The target is the CH-rich domain of human Upf1 (regulator of nonsense transcripts 1): TKDLPIHACSYCGIHDPACVVYCNTSKKWFCNGRGNTSGSHIVNHLVRAKCKEVTLHKDGPLGETVLECYNCGCRNVFLLGFIPAKADSVVVLLCRQPCASQSSLKDINWDSSQWQPLIQDRCFLSWLVKIPSEQEQLRARQITAQQINKLEELWKEN

The starting design is an 88-residue helical minibinder: SRRELIRAADELRREFMRVTSSFSPSARRRFVRHFMRAKRKIEDPRASKRQIMYALARIRVLLIYEKNEDARRLLRYVERLFELVAQQ

Structure prediction before any mutation:
Amino acid sequence: TKDLPIHACSYCGIHDPACVVYCNTSKKWFCNGRGNTSGSHIVNHLVRAKCKEVTLHKDGPLGETVLECYNCGCRNVFLLGFIPAKADSVVVLLCRQPCASQSSLKDINWDSSQWQPLIQDRCFLSWLVKIPSEQEQLRARQITAQQINKLEELWKEN
Amino acid sequence: SRRELIRAADELRREFMRVTSSFSPSARRRFVRHFMRAKRKIEDPRASKRQIMYALARIRVLLIYEKNEDARRLLRYVERLFELVAQQ
Repeated sequence: TKDLPIHACSYCGIHDPACVVYCNTSKKWFCNGRGNTSGSHIVNHLVRAKCKEVTLHKDGPLGETVLECYNCGCRNVFLLGFIPAKADSVVVLLCRQPCASQSSLKDINWDSSQWQPLIQDRCFLSWLVKIPSEQEQLRARQITAQQINKLEELWKEN
Repeated sequence: SRRELIRAADELRREFMRVTSSFSPSARRRFVRHFMRAKRKIEDPRASKRQIMYALARIRVLLIYEKNEDARRLLRYVERLFELVAQQ
């Protein structure tokens, strides 16, 4: 295979649509796998490049969706979380403050104490962005944290 | 069943237009944006039940945070849409 698709992870080349997300600022794709680092490639990128907004792939489980608070539209994924909706198997994405703490949720019997962030342990939650299998990650391009740092610095200079 | 879903979506739109004065301009714009996204998913034969339900959830949340009786009435139309999607 000569060419990777445009949505291939910019660090490792994994390109399963369910596993990758688009950084709206850098216009690059990254997967939710850790490879040889302590966090997923997308979270590594967002932190190093100081980016905050992402879009899900159109062929992934939720379709093409900018991640944002369903109430106020905040797109900073580090401030976003979810509350499980009781009756219909969907979750509600809300920023932690103020939207998730507002009394309107009590009126519909949603429990704001169940709010959890979308990024946990330096990865997106797997139901939102699939984590590539261990075998898929072992077959992918291997990149170390040091190489990621160099690559991110190169991208900033160009 | 698809036709029922489309009809119910049109009923929601029509009811919103009838009571639009109860909503701020900002809330009207958000409703229209989320409704059009949901309608596109409903009309897309490749959209999953889950994708449609997440689109409807955007409308549900908007109406929950509106504190007026027209919003509560509109919520019943949204819940009908959730029921119809679940039956597919």

The site on Upf1 consists mostly of loops. One stretch carries Leu62, Glu68, Tyr70 and Asn71, another Asp88 and Val90, and a third Leu105, Ile108 and Trp110, while a strand contributes Val91, Val92 and Leu94. The binder lays helix 3 across this surface, with further contacts from helices 2 and 4.

Every structure and binding outcome described here is computed rather than measured. Each mutant is made from and compared with the reference, the best design so far.

## Mutant 1: Tyr54Gln + Tyr65Phe + Lys67Gly

On helix 3, Tyr54 and Tyr65 hydrogen-bond to the target backbone at Val91 and Cys99, respectively. Lys67, in the following loop, bonds to target Ser104. Predicted binding is about unchanged, so the starting design remains the reference. Gln54 keeps its backbone bond and adds one to target Tyr70, perhaps offsetting those that Phe65 and Gly67 give up.

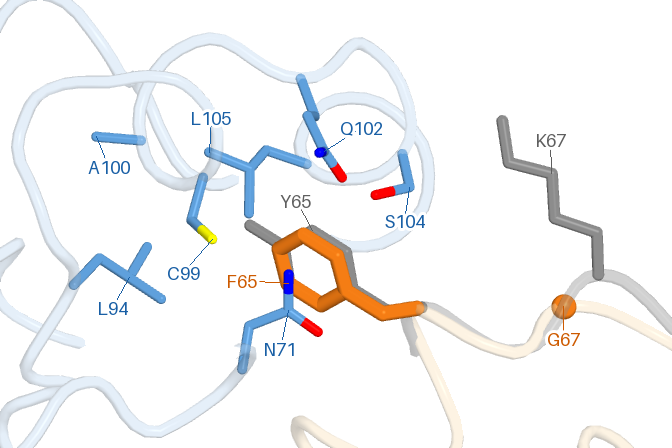
Tyr65Phe and Lys67Gly near target Asn71, Cys99 and Ser104, with old side chains gray, new ones orange and target residues blue. These views use one predicted model apiece and draw its polar contacts as dashes; some don't hold up in repeat predictions, and the text doesn't count them.

## Mutant 2: His34Trp

His34, on helix 2, has no lasting contact with Upf1. The mutant is a comparable predicted binder and is set aside. The larger ring only grazes target Glu68, probably too lightly to matter.

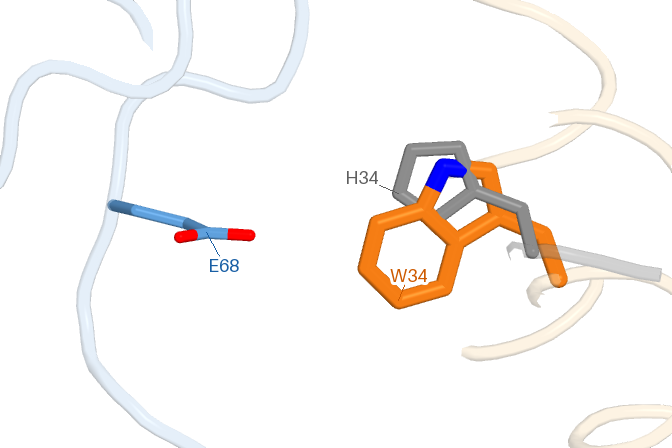
His34Trp beside target Glu68.

## Mutant 3: Arg37Asp + Gln51Glu + Tyr65Phe

Arg37 has no steady partner, while Gln51 and Tyr65 bond to the target backbone at Pro61 and Cys99. The prediction hardly moves. Both bonds disappear, and target Glu68 trades its salt bridge with binder Arg58 for one with binder Arg33.

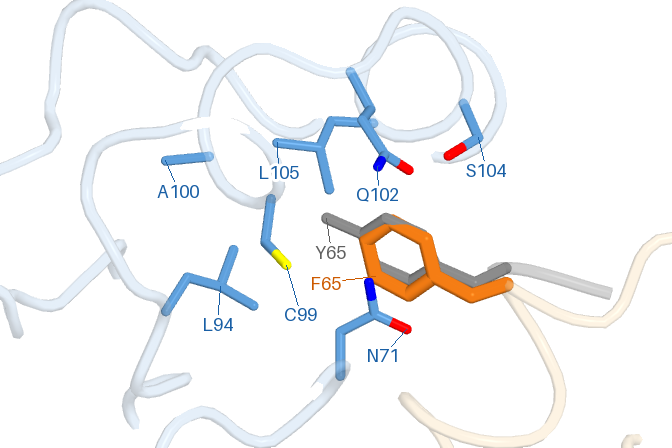
Tyr65Phe among target Asn71, Gln102 and Leu105.

## Mutant 4: Ile64Glu + Tyr65Phe + Lys67Gly

Ile64 rests against target Ser104, Ile108 and Trp110, and both Tyr65 and Lys67 also reach that serine. This is a poorer predicted binder. Glu64 retains only target Ile108. The other two substitutions are tolerated in mutant 1, so suspicion falls on placing a charge beside hydrophobic residues.

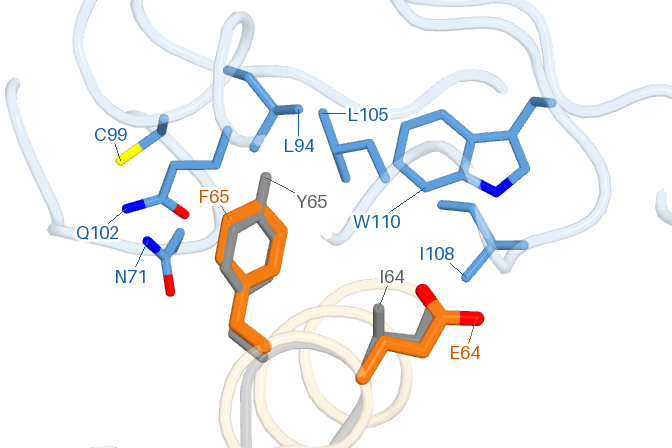
Ile64Glu and Tyr65Phe with target Leu105, Ile108 and Trp110.

## Mutant 5: Arg37Asp + Arg50Leu + Met53Leu

Arg37 makes no steady contact. On helix 3, Arg50 brushes target Trp127 and Met53 lies against target Val90. The result is a better predicted binder and becomes the reference. Leu50 meets target Leu62, Leu53 keeps the valine contact, and binder Arg33 pairs with target Glu68. Added hydrophobic packing is a plausible cause, though no substitution is tested alone.

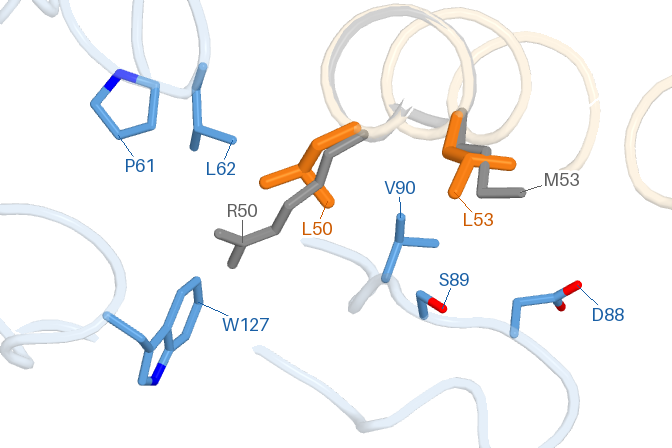
Arg50Leu and Met53Leu with target Leu62, Val90 and Trp127.

## Mutant 6: Tyr54Gln + Tyr65Phe

Tyr54 covers target Leu62, Val90 and Val91, while Tyr65 sits among target Asn71, Gln102 and Leu105 and bonds to Cys99. The pair gives a slightly better predicted binder and is carried forward. Gln54 again bonds to target Tyr70, and Phe65 keeps much of the ring packing without the hydroxyl. Both appear in mutant 1 without benefit, so the small gain may depend on the surrounding sequence.

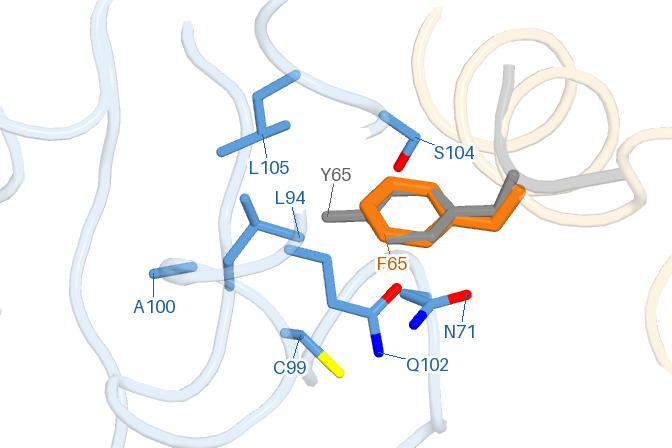
Tyr65Phe near target Asn71, Cys99, Gln102 and Leu105.

## Mutant 7: Arg58Lys

Midway along helix 3, Arg58 hydrogen-bonds to target Thr65 and Val66, forms a salt bridge with Glu68 and leans on Tyr70. Lysine makes a poorer predicted binder. The charge is the same, but the links to target Val66 and Glu68 are gone, probably because one amine spans fewer partners than arginine's broad guanidinium group.

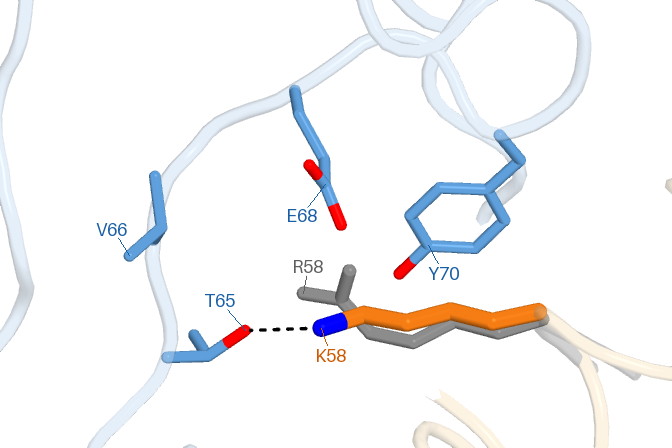
Arg58Lys with target Thr65, Val66, Glu68 and Tyr70.

## Mutant 8: Gln51Trp

Early in helix 3, Gln51 bonds to the backbone of target Gly60 and Pro61. This mutant is also a poorer predicted binder. Trp51 bonds to the backbone of target Leu62 instead, and binder Arg58 loses its salt bridge. The bulky ring may fit this loop less well than a slim amide.

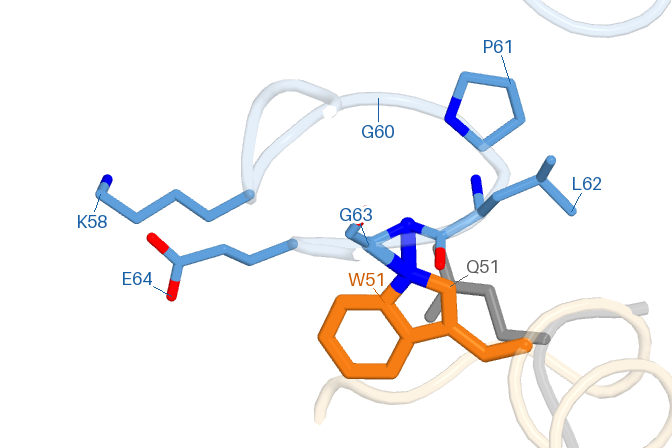
Gln51Trp beside target Gly60, Pro61, Leu62 and Gly63.

## Mutant 9: Arg33His

Arg33, on helix 2, pairs with target Glu68 but also lies near the positive target Arg75. Predicted binding stays about level, and the reference stands. His33 has no steady contact, so losing an attraction and a repulsion together may even out.

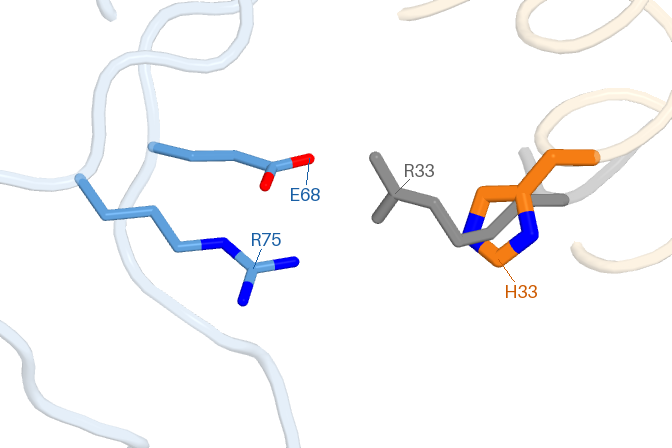
Arg33His with target Glu68 and Arg75.

## Mutant 10: Lys41Arg + Ala57Glu + Ala86Arg

Lys41 skims target Glu64, Ala57 scarcely reaches target Tyr70 and Val90, and Ala86 on helix 4 has no partner. The mutant is a slightly better predicted binder and takes over as the reference. Arg41 bonds to target Thr65 and the backbone of Leu62 and Glu64. Glu57 lies against target Tyr70, Val90 and Val92, and Arg86 pairs with target Asp88. Binder Arg58 and Arg60 lose their salt bridges, which may limit the gain.

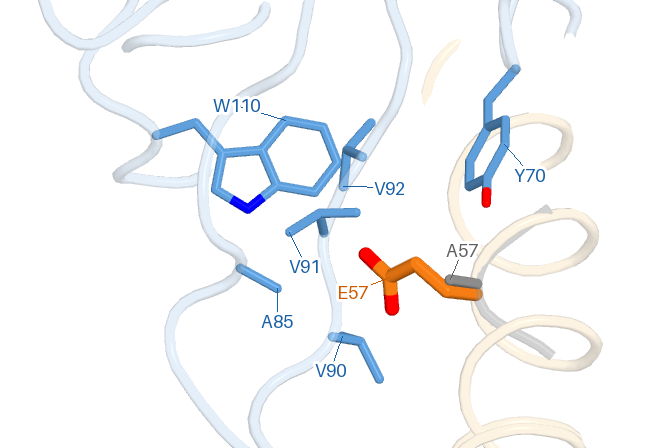
Ala57Glu among target Tyr70, Val90 and Val92.

## Mutant 11: Ile64Gln

Ile64 now touches only target Ile108. Glutamine yields a better predicted binder and is kept. It preserves that contact and adds hydrogen bonds to target Asn109 and the backbone of Asp107. Unlike the glutamate of mutant 4, an amide is neutral and can donate hydrogen bonds, which probably suits this partly polar loop.

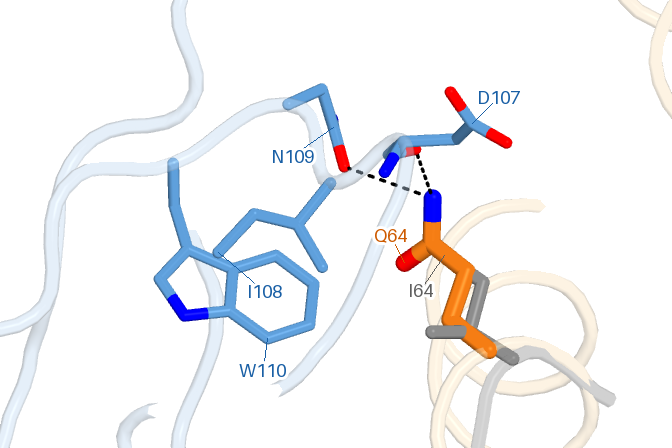
Ile64Gln with target Asp107, Ile108, Asn109 and Trp110.

## Mutant 12: His34Trp + Arg58Lys

His34 lightly touches target Glu68 and Tyr70, and Arg58 rests on the same tyrosine. The combination is neither a better nor a poorer predicted binder, and is not kept. Trp34 engages both target residues and Lys58 stays on the tyrosine, while binder Gln64 loses its hydrogen bonds. Opposing effects may be cancelling.

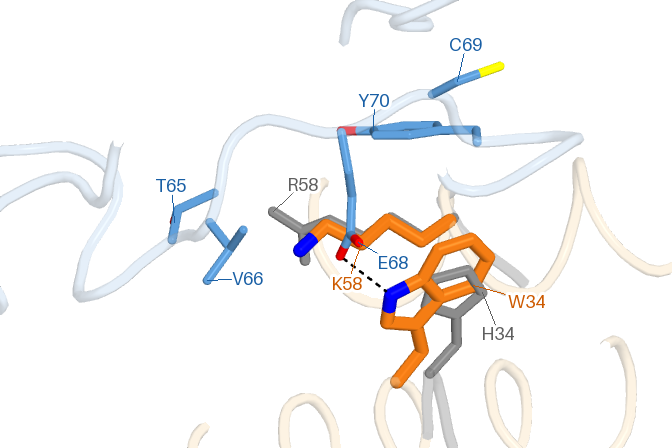
His34Trp and Arg58Lys around target Glu68 and Tyr70.

## Mutant 13: His34Ala + Phe82Arg + Arg86His

His34 grazes target Glu68 and Tyr70. On helix 4, Phe82 brushes target Asp88 and Arg86 forms a salt bridge with it. This is a far poorer predicted binder. It cannot be placed reliably on Upf1, so contacts cannot tell us which substitution is responsible.

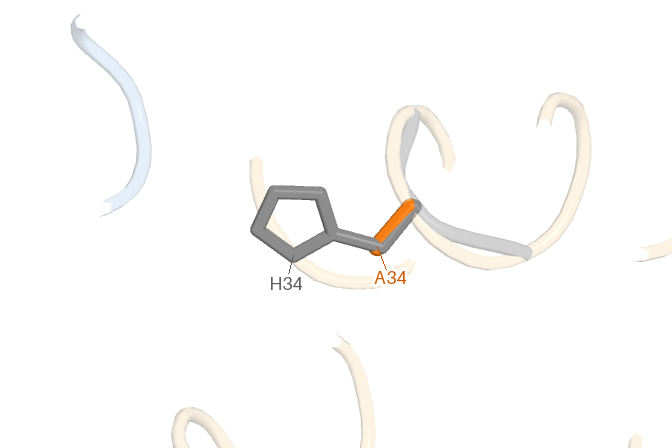
His34Ala, with the old binder laid onto the new pose and no target residue close enough to draw.

## Mutant 14: His34Trp

His34, still only just reaching target Glu68 and Tyr70, is now replaced alone. A better predicted binder results and becomes the reference. Trp34 packs against both residues and hydrogen-bonds to the glutamate, and binder Arg58 regains its salt bridge, although Gln64 loses its hydrogen bonds. The same substitution makes little difference in mutant 2, so the intervening changes probably help seat the ring. The comparison also suggests that Lys58 masks this gain in mutant 12.

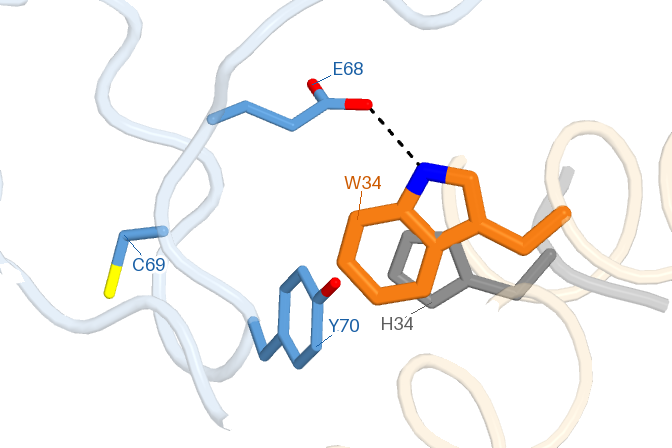
His34Trp with target Glu68, Cys69 and Tyr70.

## Mutant 15: Val32Leu + Arg58Lys

Val32, on helix 2, has no steady target contact, whereas Arg58 engages target Glu68 and Tyr70. The mutant is a slightly poorer predicted binder. Leu32 finds no partner and Lys58 keeps both interactions, so contacts at these positions do not explain the decline.

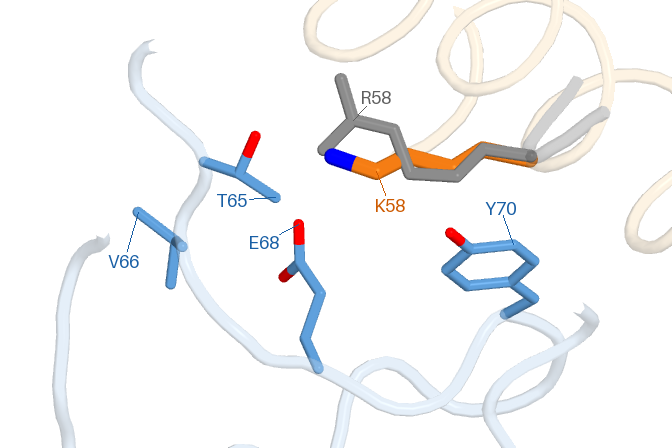
Arg58Lys beside target Glu68 and Tyr70.

## Mutant 16: Ser22Gly + Ala27Val + Arg58Lys

Ser22 on helix 1 and Ala27 on helix 2 lie off the interface, while Arg58 pairs with target Glu68. Predicted binding is much the same, leaving the reference in place. Gly22 and Val27 remain unengaged, and Lys58 loses the salt bridge at no evident cost.

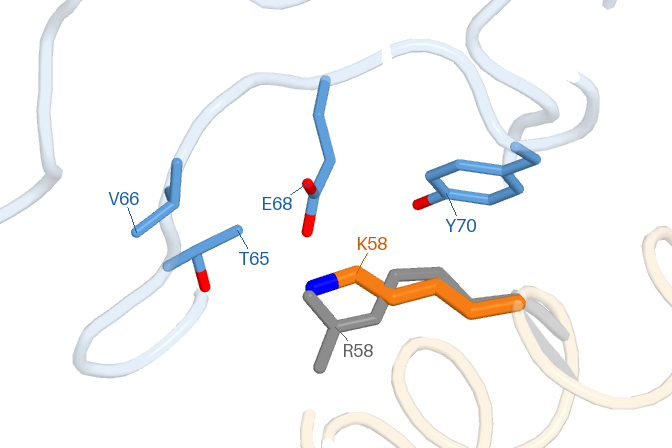
Arg58Lys near target Thr65, Glu68 and Tyr70.

## Mutant 17: Leu5Met + Lys39Glu + Arg58Lys

Of the three original residues, only Arg58 steadily touches the target, at Glu68 and Tyr70. This set makes a slightly poorer predicted binder. Lys58 keeps only the tyrosine contact, but that is also true in mutant 16, so the missing salt bridge is at most a partial explanation.

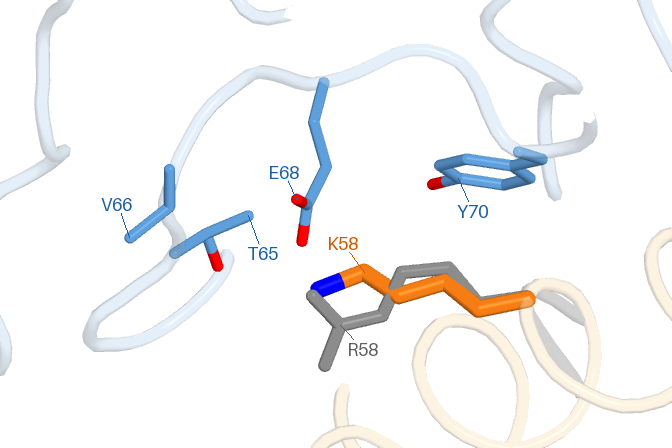
Arg58Lys with target Val66, Glu68 and Tyr70.

## Mutant 18: Thr20Arg + Arg58Lys

Thr20, on helix 1, has no partner on Upf1, and Arg58 holds target Glu68 and Tyr70. The mutant is a similar predicted binder and is not adopted. Arg20 adds no contact, and Lys58 retains just the tyrosine. New packing elsewhere, such as binder Leu50 against target Leu62, may compensate.

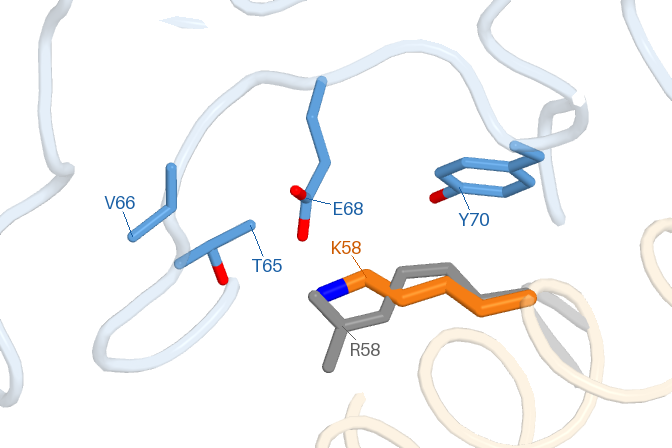
Arg58Lys alongside target Thr65, Val66, Glu68 and Tyr70.

## Mutant 19: Gln51Thr + Val61Glu

Gln51 bonds to the target backbone at Gly60 and Pro61, and Val61 nestles among target Tyr70, Val92 and Trp110. The outcome is a far poorer predicted binder, with no trustworthy placement on the target. Burying a charge in that hydrophobic patch is a likely cause, although the shorter Thr51 may contribute.

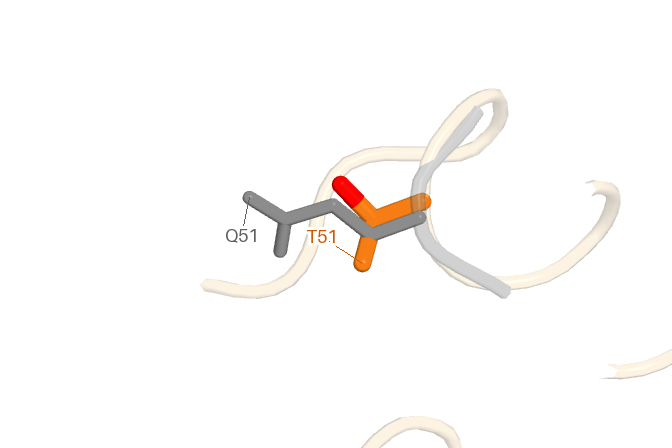
Gln51Thr, with the old binder laid onto the new pose and no target residue near enough to show.

## The final design

The best design is mutant 14, a far better predicted binder than the start, with a confidently modelled interface: SRRELIRAADELRREFMRVTSSFSPSARRRFVRWFMDAKRRIEDPRASKLQILQALERIRVLLQFEKNEDARRLLRYVERLFELVRQQ

It carries His34Trp + Arg37Asp + Lys41Arg + Arg50Leu + Met53Leu + Tyr54Gln + Ala57Glu + Ile64Gln + Tyr65Phe + Ala86Arg.

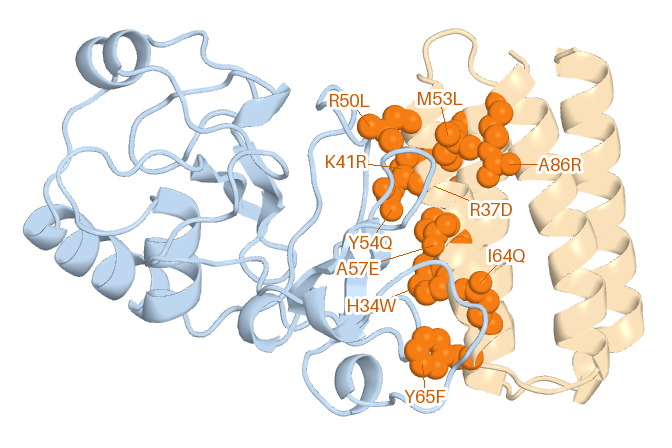
The final complex, with the target pale blue, the binder pale orange and side chains that differ from the start as orange spheres.

## What Upf1 wants from a binder

The predictions favor hydrophobic anchors on helix 3: Val61 against target Tyr70, Val92 and Trp110, and an aromatic ring at 65 near target Leu105. Leucines at binder positions 50 and 53 belong to a beneficial combination. Around these, neutral amides fit well. Gln51 and Gln54 bond to the target backbone, and Gln64 improves predicted binding on its own, though its hydrogen bonds do not persist in the final model.

Target Glu68 and Tyr70 are best served by binder Arg58 together with Trp34, whose benefit depends on the rest of the interface. At the edges, binder Arg41 reaches the target loop around Thr65 and binder Arg86 pairs with target Asp88, sharing a slight gain with binder Glu57.

The predictions argue against tryptophan at binder position 51 and lysine at 58, which never appears in an improved mutant. Glutamate at 61 or 64 and the combination His34Ala + Phe82Arg + Arg86His also look worth avoiding, although that evidence comes only from mutants with several substitutions.